The target is a UspA domain-containing protein from the TACK group of archaea, and the sequence shown may be just one domain of it.

Target sequence: MKKSLYMNILVPLDGSKYSEKALIHACEMAKNYQSRLILVYVVEKSIPINLLDRKEYLEILRKFGNKVLTKGKETATKRGVDSKIVMKEGNVSSEIIKLAKKEQCNMIIVGSKGLGSAARLFLGSVSNKLANNSTCSILIVK

The starting design is a helical minibinder of 64 residues: SELEELVRILRKMSPELRKIVLKLIRRNIKDLEKLYEAFEEEGSEDEEFKNDIQEEIKEKKEEQ

Structure prediction before any mutation:
Amino acid sequence: MKKSLYMNILVPLDGSKYSEKALIHACEMAKNYQSRLILVYVVEKSIPINLLDRKEYLEILRKFGNKVLTKGKETATKRGVDSKIVMKEGNVSSEIIKLAKKEQCNMIIVGSKGLGSAARLFLGSVSNKLANNSTCSILIVK
Amino acid sequence: SELEELVRILRKMSPELRKIVLKLIRRNIKDLEKLYEAFEEEGSEDEEFKNDIQEEIKEKKEEQ
Repeated sequence: MKKSLYMNILVPLDGSKYSEKALIHACEMAKNYQSRLILVYVVEKSIPINLLDRKEYLEILRKFGNKVLTKGKETATKRGVDSKIVMKEGNVSSEIIKLAKKEQCNMIIVGSKGLGSAARLFLGSVSNKLANNSTCSILIVK
Repeated sequence: SELEELVRILRKMSPELRKIVLKLIRRNIKDLEKLYEAFEEEGSEDEEFKNDIQEEIKEKKEEQ
């Protein structure tokens, strides 16, 4: 129920071990604050033009995103946490920020890497953009 | 180049997603070999993905 500082917590997922670790931390926080989780996967529209059929590529990305979200909801349910899954298409950081506002999220919990990151960075590009541009609290799980 | 852009996009993907997308790439064996070399030259630490590229090359040779 909505009685605490973090009543809605947004958790971006991308199928990586980093986003899975972030989800587990989010579940622990949600139990403590009786918060609801919003699990989001963003299908990135940037497509290499030389890959193949655009429709087939997007369909594969959407199928993968649905698998990631379904697994995430199962994880939350097994841990006794209420969750909602959302799929968006577009720029990853922009869609996450917009969703956080729409759902009135008090916090976004993200992995330190994944979500479009290169292996050499301390923070992934998406996590960095969220930290710099979001108006709600950001928790980066290492 | 198109190859450099493809490498950048693939590096953003989780390992599971990259494996799926790799099978959608309908380029000839030479393009797959160039992709493998791009991951070697950049010092990629993802040995599993390099192995996946080699397996895709093997499968395409068997289709011929």

The site centers on a target loop carrying P48, N50, L51 and L52, and on the following helix, which presents E56, Y57, I60, L61, F64 and K67. At the start, the binder's first helix lies against that loop and its second runs along the target helix. Every structure described here is computed, and each gain, loss or lack of change is likewise an estimate rather than a measurement.

## Variant 1

Binder V21, in the second helix, rests against target Y57, while G43 lies in a loop with no lasting target contact. What do V21S and G43Q do together?

Result: A predicted loss, and the starting design remains the running best. The variant has no reliable placement on the target. Small, polar serine may cover the tyrosine ring poorly, though G43Q could also contribute.

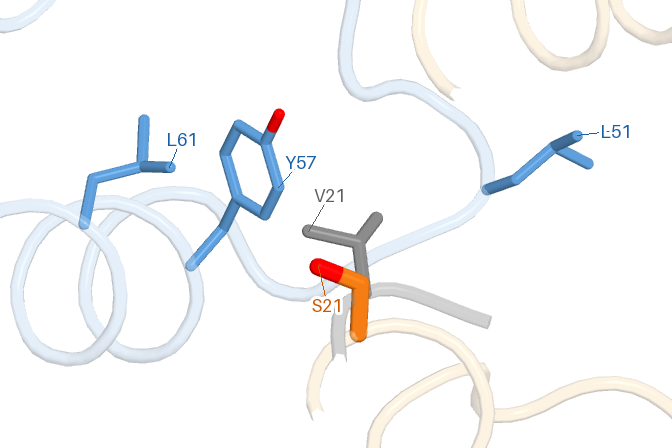
V21S near target L51, Y57 and L61, with the old side chain in gray, the new one in orange and target residues in blue. Only one of the repeated predictions is pictured each time, with dashes for its possible hydrogen bonds; some don't hold up in repeat predictions, and the text doesn't count them.

## Variant 2

Binder E2, in the first helix, hydrogen-bonds to target N50, and N28, in the second, has no steady partner. How does E2D with N28Q fare?

Result: It ranks far better, and both substitutions are carried forward. The binder shifts, with D2 lying against target P48 and L51, and Q28 hydrogen-bonding to target E56 and the backbone of D53. Binder E5, I20 and L24 also pick up target P48, F64 and Y57, respectively. Glutamine's extra carbon plausibly brings its amide within reach of new partners, but the two substitutions are not separated here.

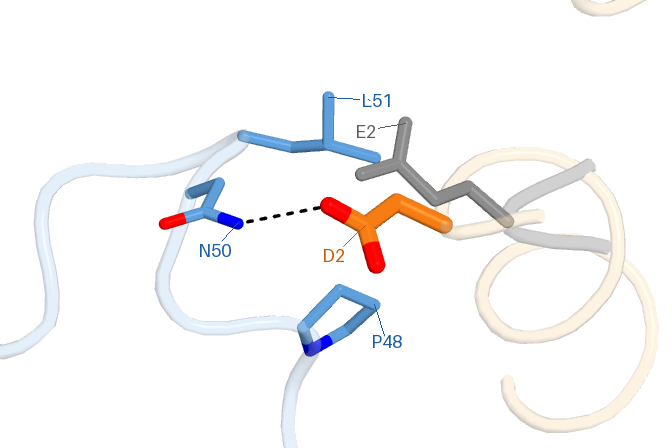
E2D beside target P48, N50 and L51.

## Variant 3

Binder I20, in the second helix, now leans on target F64. What follows from I20V?

Result: The variant is predicted to bind worse and is dropped. Valine only grazes target I60 and F64, and binder D2 and E5 lose touch with target P48. Being one carbon smaller probably loosens the hydrophobic fit.

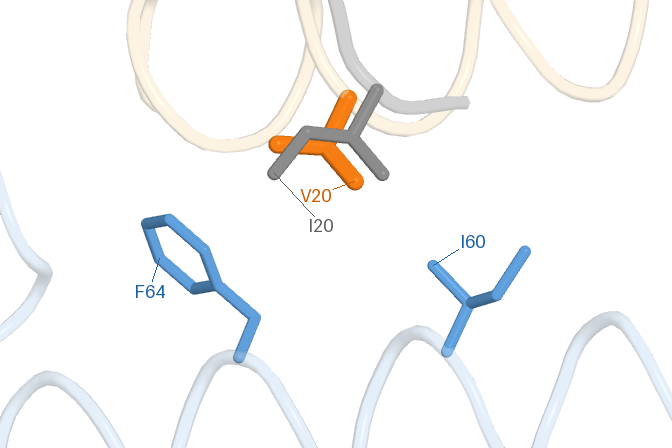
I20V with target I60 and F64.

## Variant 4

Binder I9, in the first helix, meets target I47 and P48, and E16, in the second, lies against target F64. What happens with I9Q and E16F?

Result: A large predicted loss, with no dependable bound arrangement. A polar amide may suit the nonpolar loop residues poorly, or the added ring may crowd target F64.

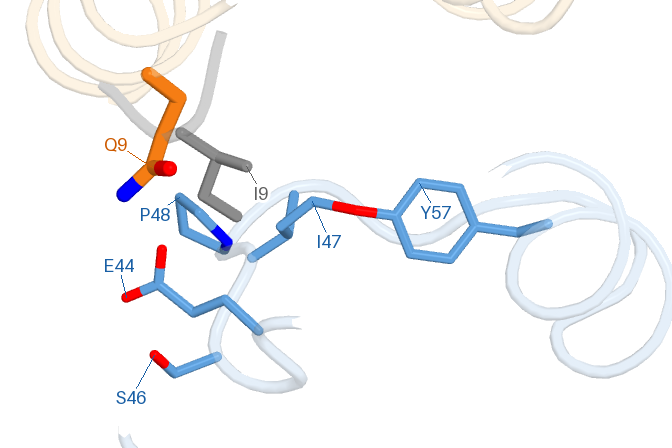
I9Q among target S46, I47, P48 and Y57.

## Variant 5

Binder D2 touches target P48 and L51, and binder E16 touches F64. What if both become histidine, through D2H and E16H?

Result: This pair ranks far worse. H2 meets target P48 and I49, H16 stays on target F64, and binder Q28 gains target L52, so the contacts offer no clear explanation. The removal of negative charge may matter.

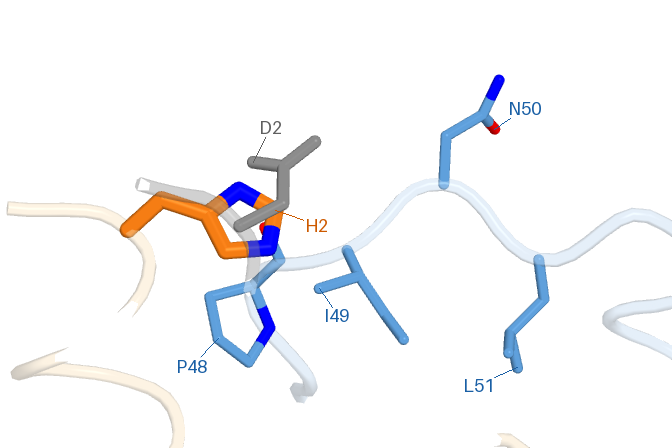
D2H alongside target P48, I49, N50 and L51.

## Variant 6

Binder S14, in the loop between the first two helices, touches target S16, while L17, in the second helix, nestles against target L61 and F64. How do S14G and L17Y compare with the running best?

Result: Binding is predicted to be far worse, and the binder's position becomes uncertain. Tyrosine may be too bulky for leucine's place, and glycine may make the loop too flexible.

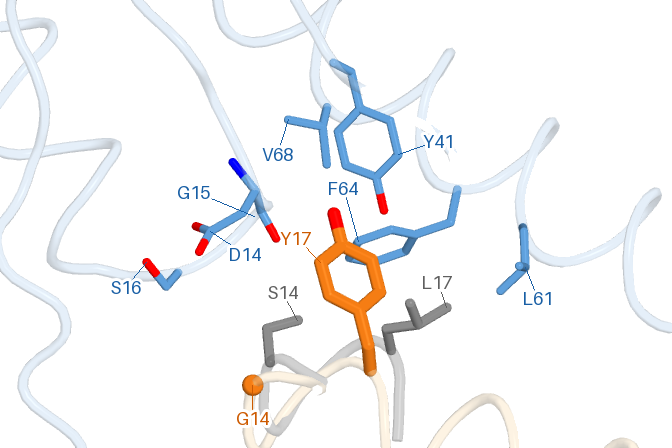
L17Y and S14G, laid onto the earlier design's pose, near target S16, Y41, L61 and F64.

## Variant 7

Binder D2 sits against target P48 and L51, and binder V21 against Y57. What comes of combining the reversion D2E with V21A?

Result: A large predicted loss, without a trustworthy model of the complex. As in variant 1, a smaller residue at position 21 may leave target Y57 poorly covered, although this pair alone cannot assign the cause.

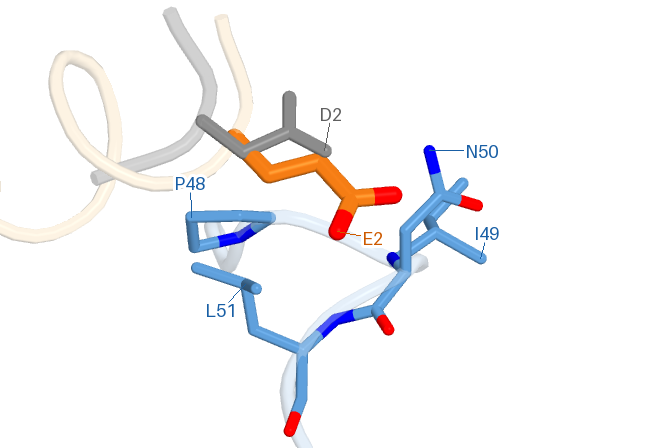
D2E, superimposed on the earlier design's pose, with target P48, N50 and L51.

## Variant 8

Binder E59, in the fourth helix, makes no steady contact with the target. What does E59I do?

Result: The variant ranks better and becomes the running best, adding E59I to E2D and N28Q. Isoleucine has no steady target partner either, so contacts do not explain the gain. An effect on the binder's own packing or charge is possible.

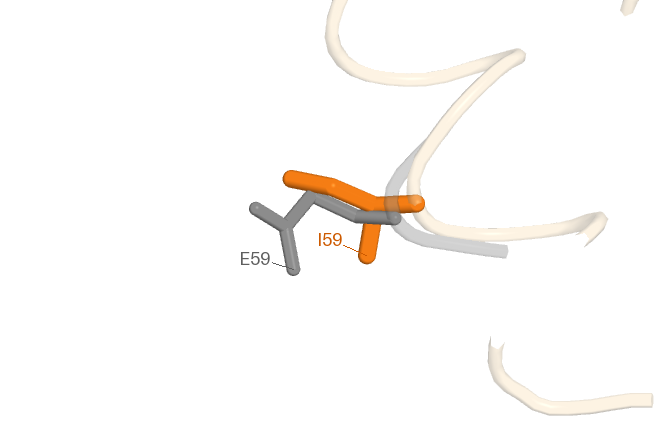
E59I, with no target residue near enough to be drawn.

## Variant 9

Binder M13, in the loop after the first helix, lies on target Y57, and L17 lies on target L61 and F64. How does M13F with L17M fare?

Result: It is predicted to bind far worse, and no convincing placement emerges. Both positions remain hydrophobic, which suggests that shape matters at one or both: phenylalanine brings a rigid ring, and methionine lacks leucine's branch.

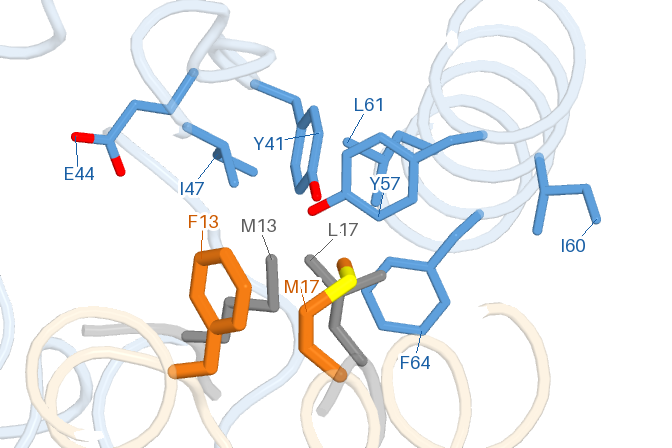
L17M and M13F near target I47, Y57, L61 and F64.

## Variant 10

Binder K34, in the third helix, has no regular partner on the target. What is the effect of K34M?

Result: A predicted loss, so lysine stays. Methionine does not engage the target either, leaving the outcome unexplained by contacts.

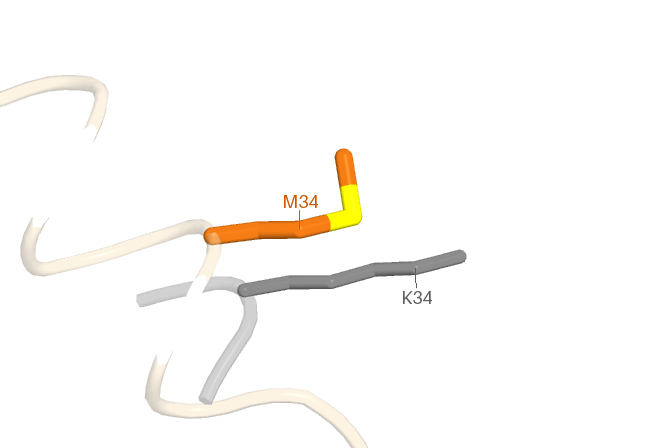
K34M, with no target residue close enough to show.

## Variant 11

In the running best, binder I9 presses against target P48. What does I9T do on its own?

Result: It ranks worse. Threonine merely brushes target I47 and Y57, and binder S14 loses its hydrogen bond to the backbone of target D14. Although branched like isoleucine, threonine is smaller and more polar, and probably fills the space beside the proline less well.

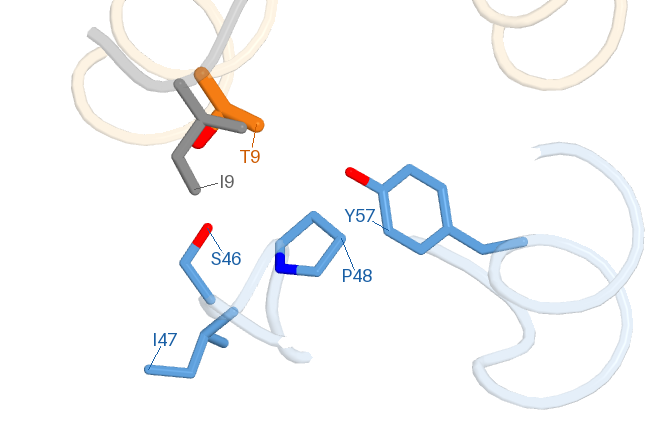
I9T beside target S46, I47, P48 and Y57.

## Variant 12

Binder D2 still contacts target P48 and L51. What happens when D2E is the only substitution?

Result: The prediction is essentially unchanged, and D2 is kept. Glutamate hydrogen-bonds to target N50 and lies against N50 and L51, so either acid appears to serve. By inference, N28Q is the likelier source of the gain in variant 2, and V21A of the loss in variant 7, although both of those lack E59I.

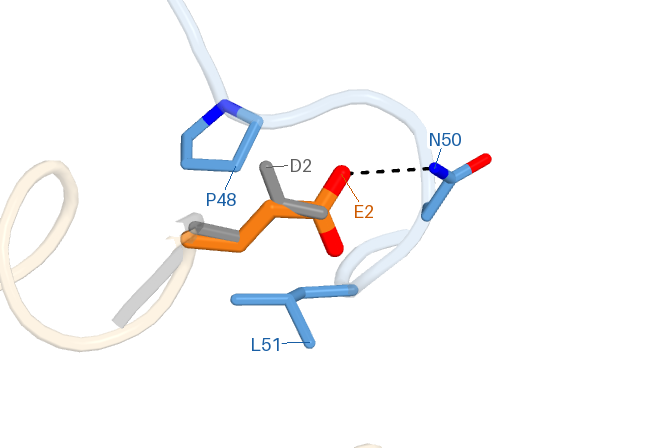
D2E next to target P48, N50 and L51.

## Variant 13

Binder I9 contacts target P48, whereas K23, in the second helix, has no steady target contact. How does I9T fare alongside K23E?

Result: The combination ranks far worse and has no reliable bound position. Since the drop exceeds that of I9T alone, the charge reversal seems to add a cost, perhaps by upsetting electrostatics within the binder or near the target.

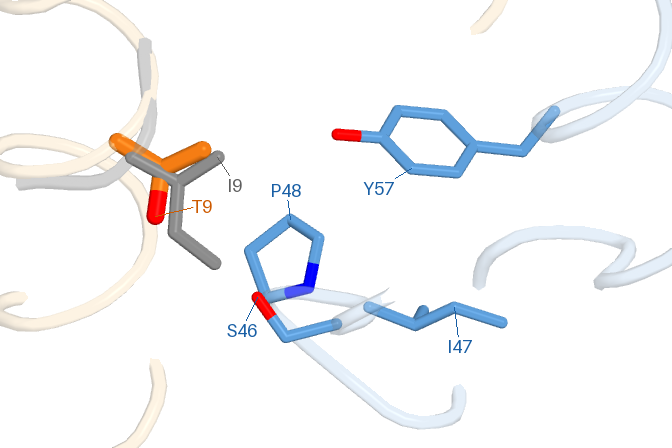
I9T with target S46, I47, P48 and Y57 around it.

## Variant 14

Binder L17 sits against target L61 and F64. What does L17K do there?

Result: A large predicted loss, and the binder cannot be placed with confidence. This single substitution isolates position 17. Lysine probably brings a charge into a hydrophobic patch, where shedding its surrounding water is costly.

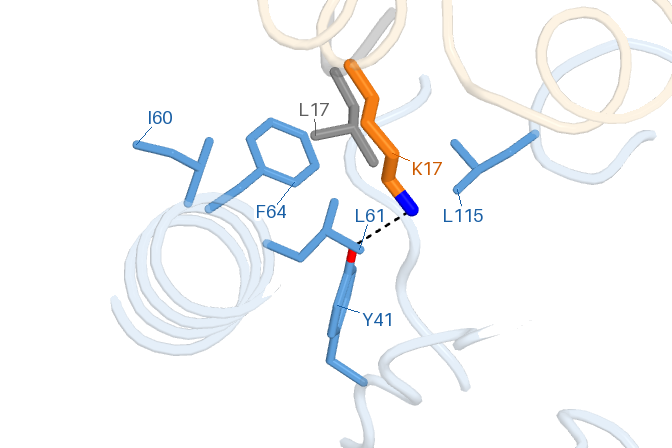
L17K among target Y41, I60, L61 and F64.

## Variant 15

Binder I20 touches target F64, and D31, in the loop after the second helix, has no lasting target contact. What follows from I20K with D31A?

Result: The variant is predicted to bind far worse, with no well-defined complex. Lysine may be a poor match for the nonpolar surface, but losing the aspartate could also disturb the binder's loop.

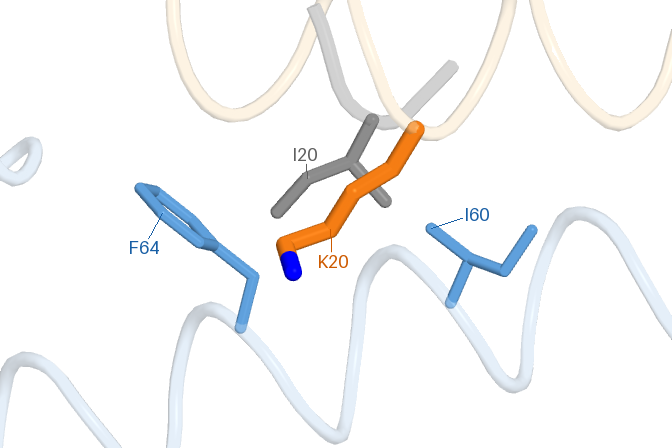
I20K beside target I60 and F64.

## Variant 16

Binder S14 hydrogen-bonds to the backbone of target D14 and touches target S16, while binder D31 has no steady partner. What do S14V and D31A do together?

Result: They rank far worse, leaving the bound arrangement in doubt. Valine lacks serine's hydrogen-bonding hydroxyl, but D31A is shared with the previous variant, so either could be responsible.

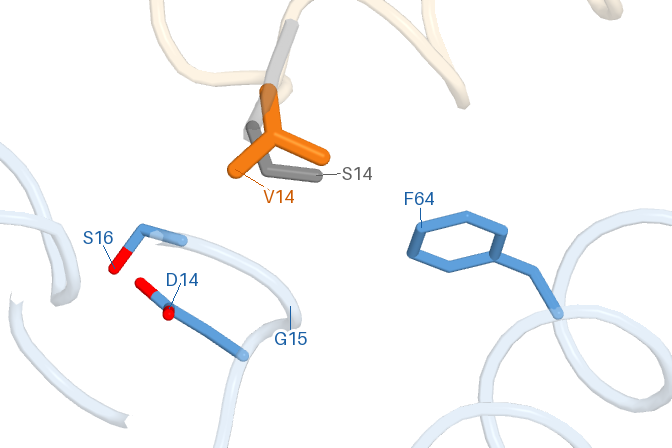
S14V near target D14, G15, S16 and F64.

## Variant 17

Along the binder's second helix, L17 meets target L61 and F64, and L24 is surrounded by target L52, E56, Y57 and I60. How does L17M with L24F compare?

Result: A large predicted loss. Both new side chains keep the same neighbors, so the contacts alone do not account for it. A poorer fit is plausible, and L17M also appears in variant 9, but neither substitution is tested alone.

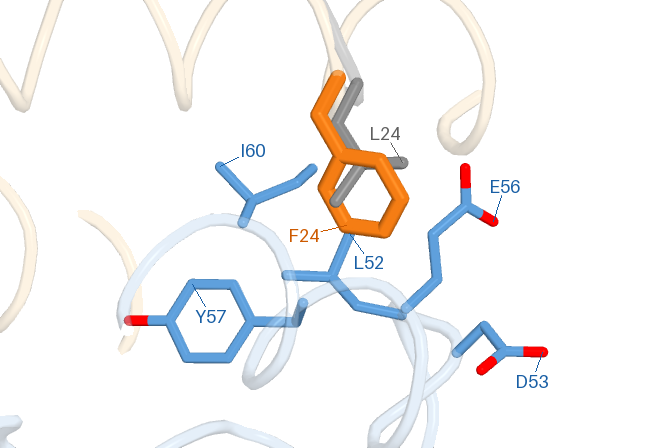
L24F amid target L52, E56, Y57 and I60.

## Variant 18

Binder S14 contacts target S16 and the backbone of D14, and I25, in the second helix, leans on target L52. What comes of S14V with I25A?

Result: A predicted gain, and both substitutions join the running best. V14 gives up the hydrogen bond but keeps target S16 and reaches F64, while A25 only skims target L52. New hydrophobic contact may repay the lost bond, or alanine may ease the fit. Because valine is tolerated here, D31A becomes the likelier cause of the loss in variant 16.

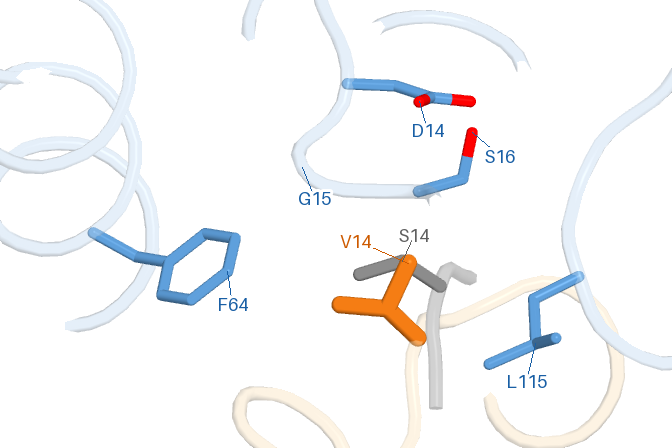
S14V with target D14, S16, F64 and L115.

## Variant 19

Binder I9 lies against target I47 and P48, and binder L17 against L61 and F64. What happens with I9M and L17H?

Result: The pair ranks far worse and is not kept. M9 touches target S46 as well as I47 and P48, and H17 retains leucine's partners. Contacts alone do not explain the loss, but a polar ring in that hydrophobic patch is a plausible cause.

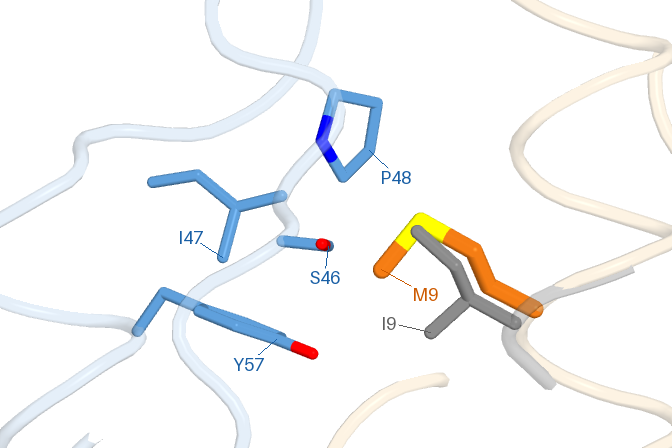
I9M beside target S46, I47, P48 and Y57.

## The final design

The best design overall is variant 18, which carries E2D, S14V, I25A, N28Q and E59I. It ranks far better than the start, and its interface is predicted with confidence.

Final sequence: SDLEELVRILRKMVPELRKIVLKLARRQIKDLEKLYEAFEEEGSEDEEFKNDIQEEIKIKKEEQ

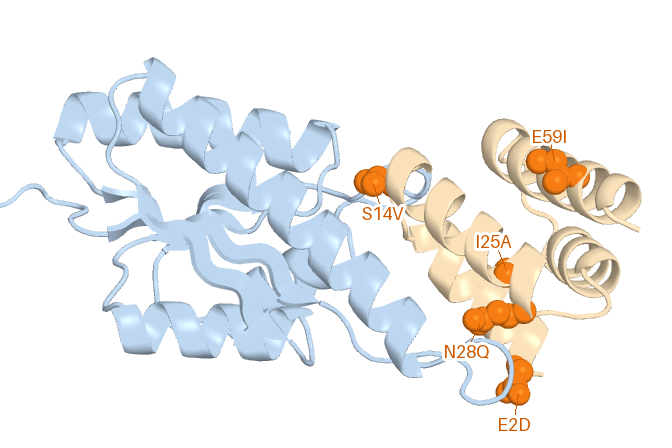
The whole final complex, with the target in pale blue, the binder in pale orange and side chains that differ from the start as orange spheres.

## What does this target want from a binder?

The predictions favor a closely fitted aliphatic face on the binder's second helix: L17 against target L61 and F64, I20 against I60, V21 against Y57, and L24 among L52, E56, Y57 and I60. In the preceding loop, binder M13 covers target Y57, and V14 reaches target S16 and F64. Nonpolar binder residues L3, L6, I9 and I29 cover the target loop at I47, P48, L51 and L52.

At the edges, the models favor polar side chains with enough reach. Binder Q28 hydrogen-bonds to target E56 and the D53 backbone, while binder R27 and E16 form salt bridges with target E56 and K67, respectively. Either aspartate or glutamate suits position 2, beside target N50.

The predictions argue most directly against lysine at binder position 17, threonine at 9 and shortening I20 to valine. Every variant that replaces L17 ranks far worse. Shrinking V21 and replacing D31 also look unfavorable, though that evidence comes from paired substitutions. Positions without target contacts need individual testing, since exchanging a charge for a nonpolar side chain brings a predicted gain at 59 and a predicted loss at 34.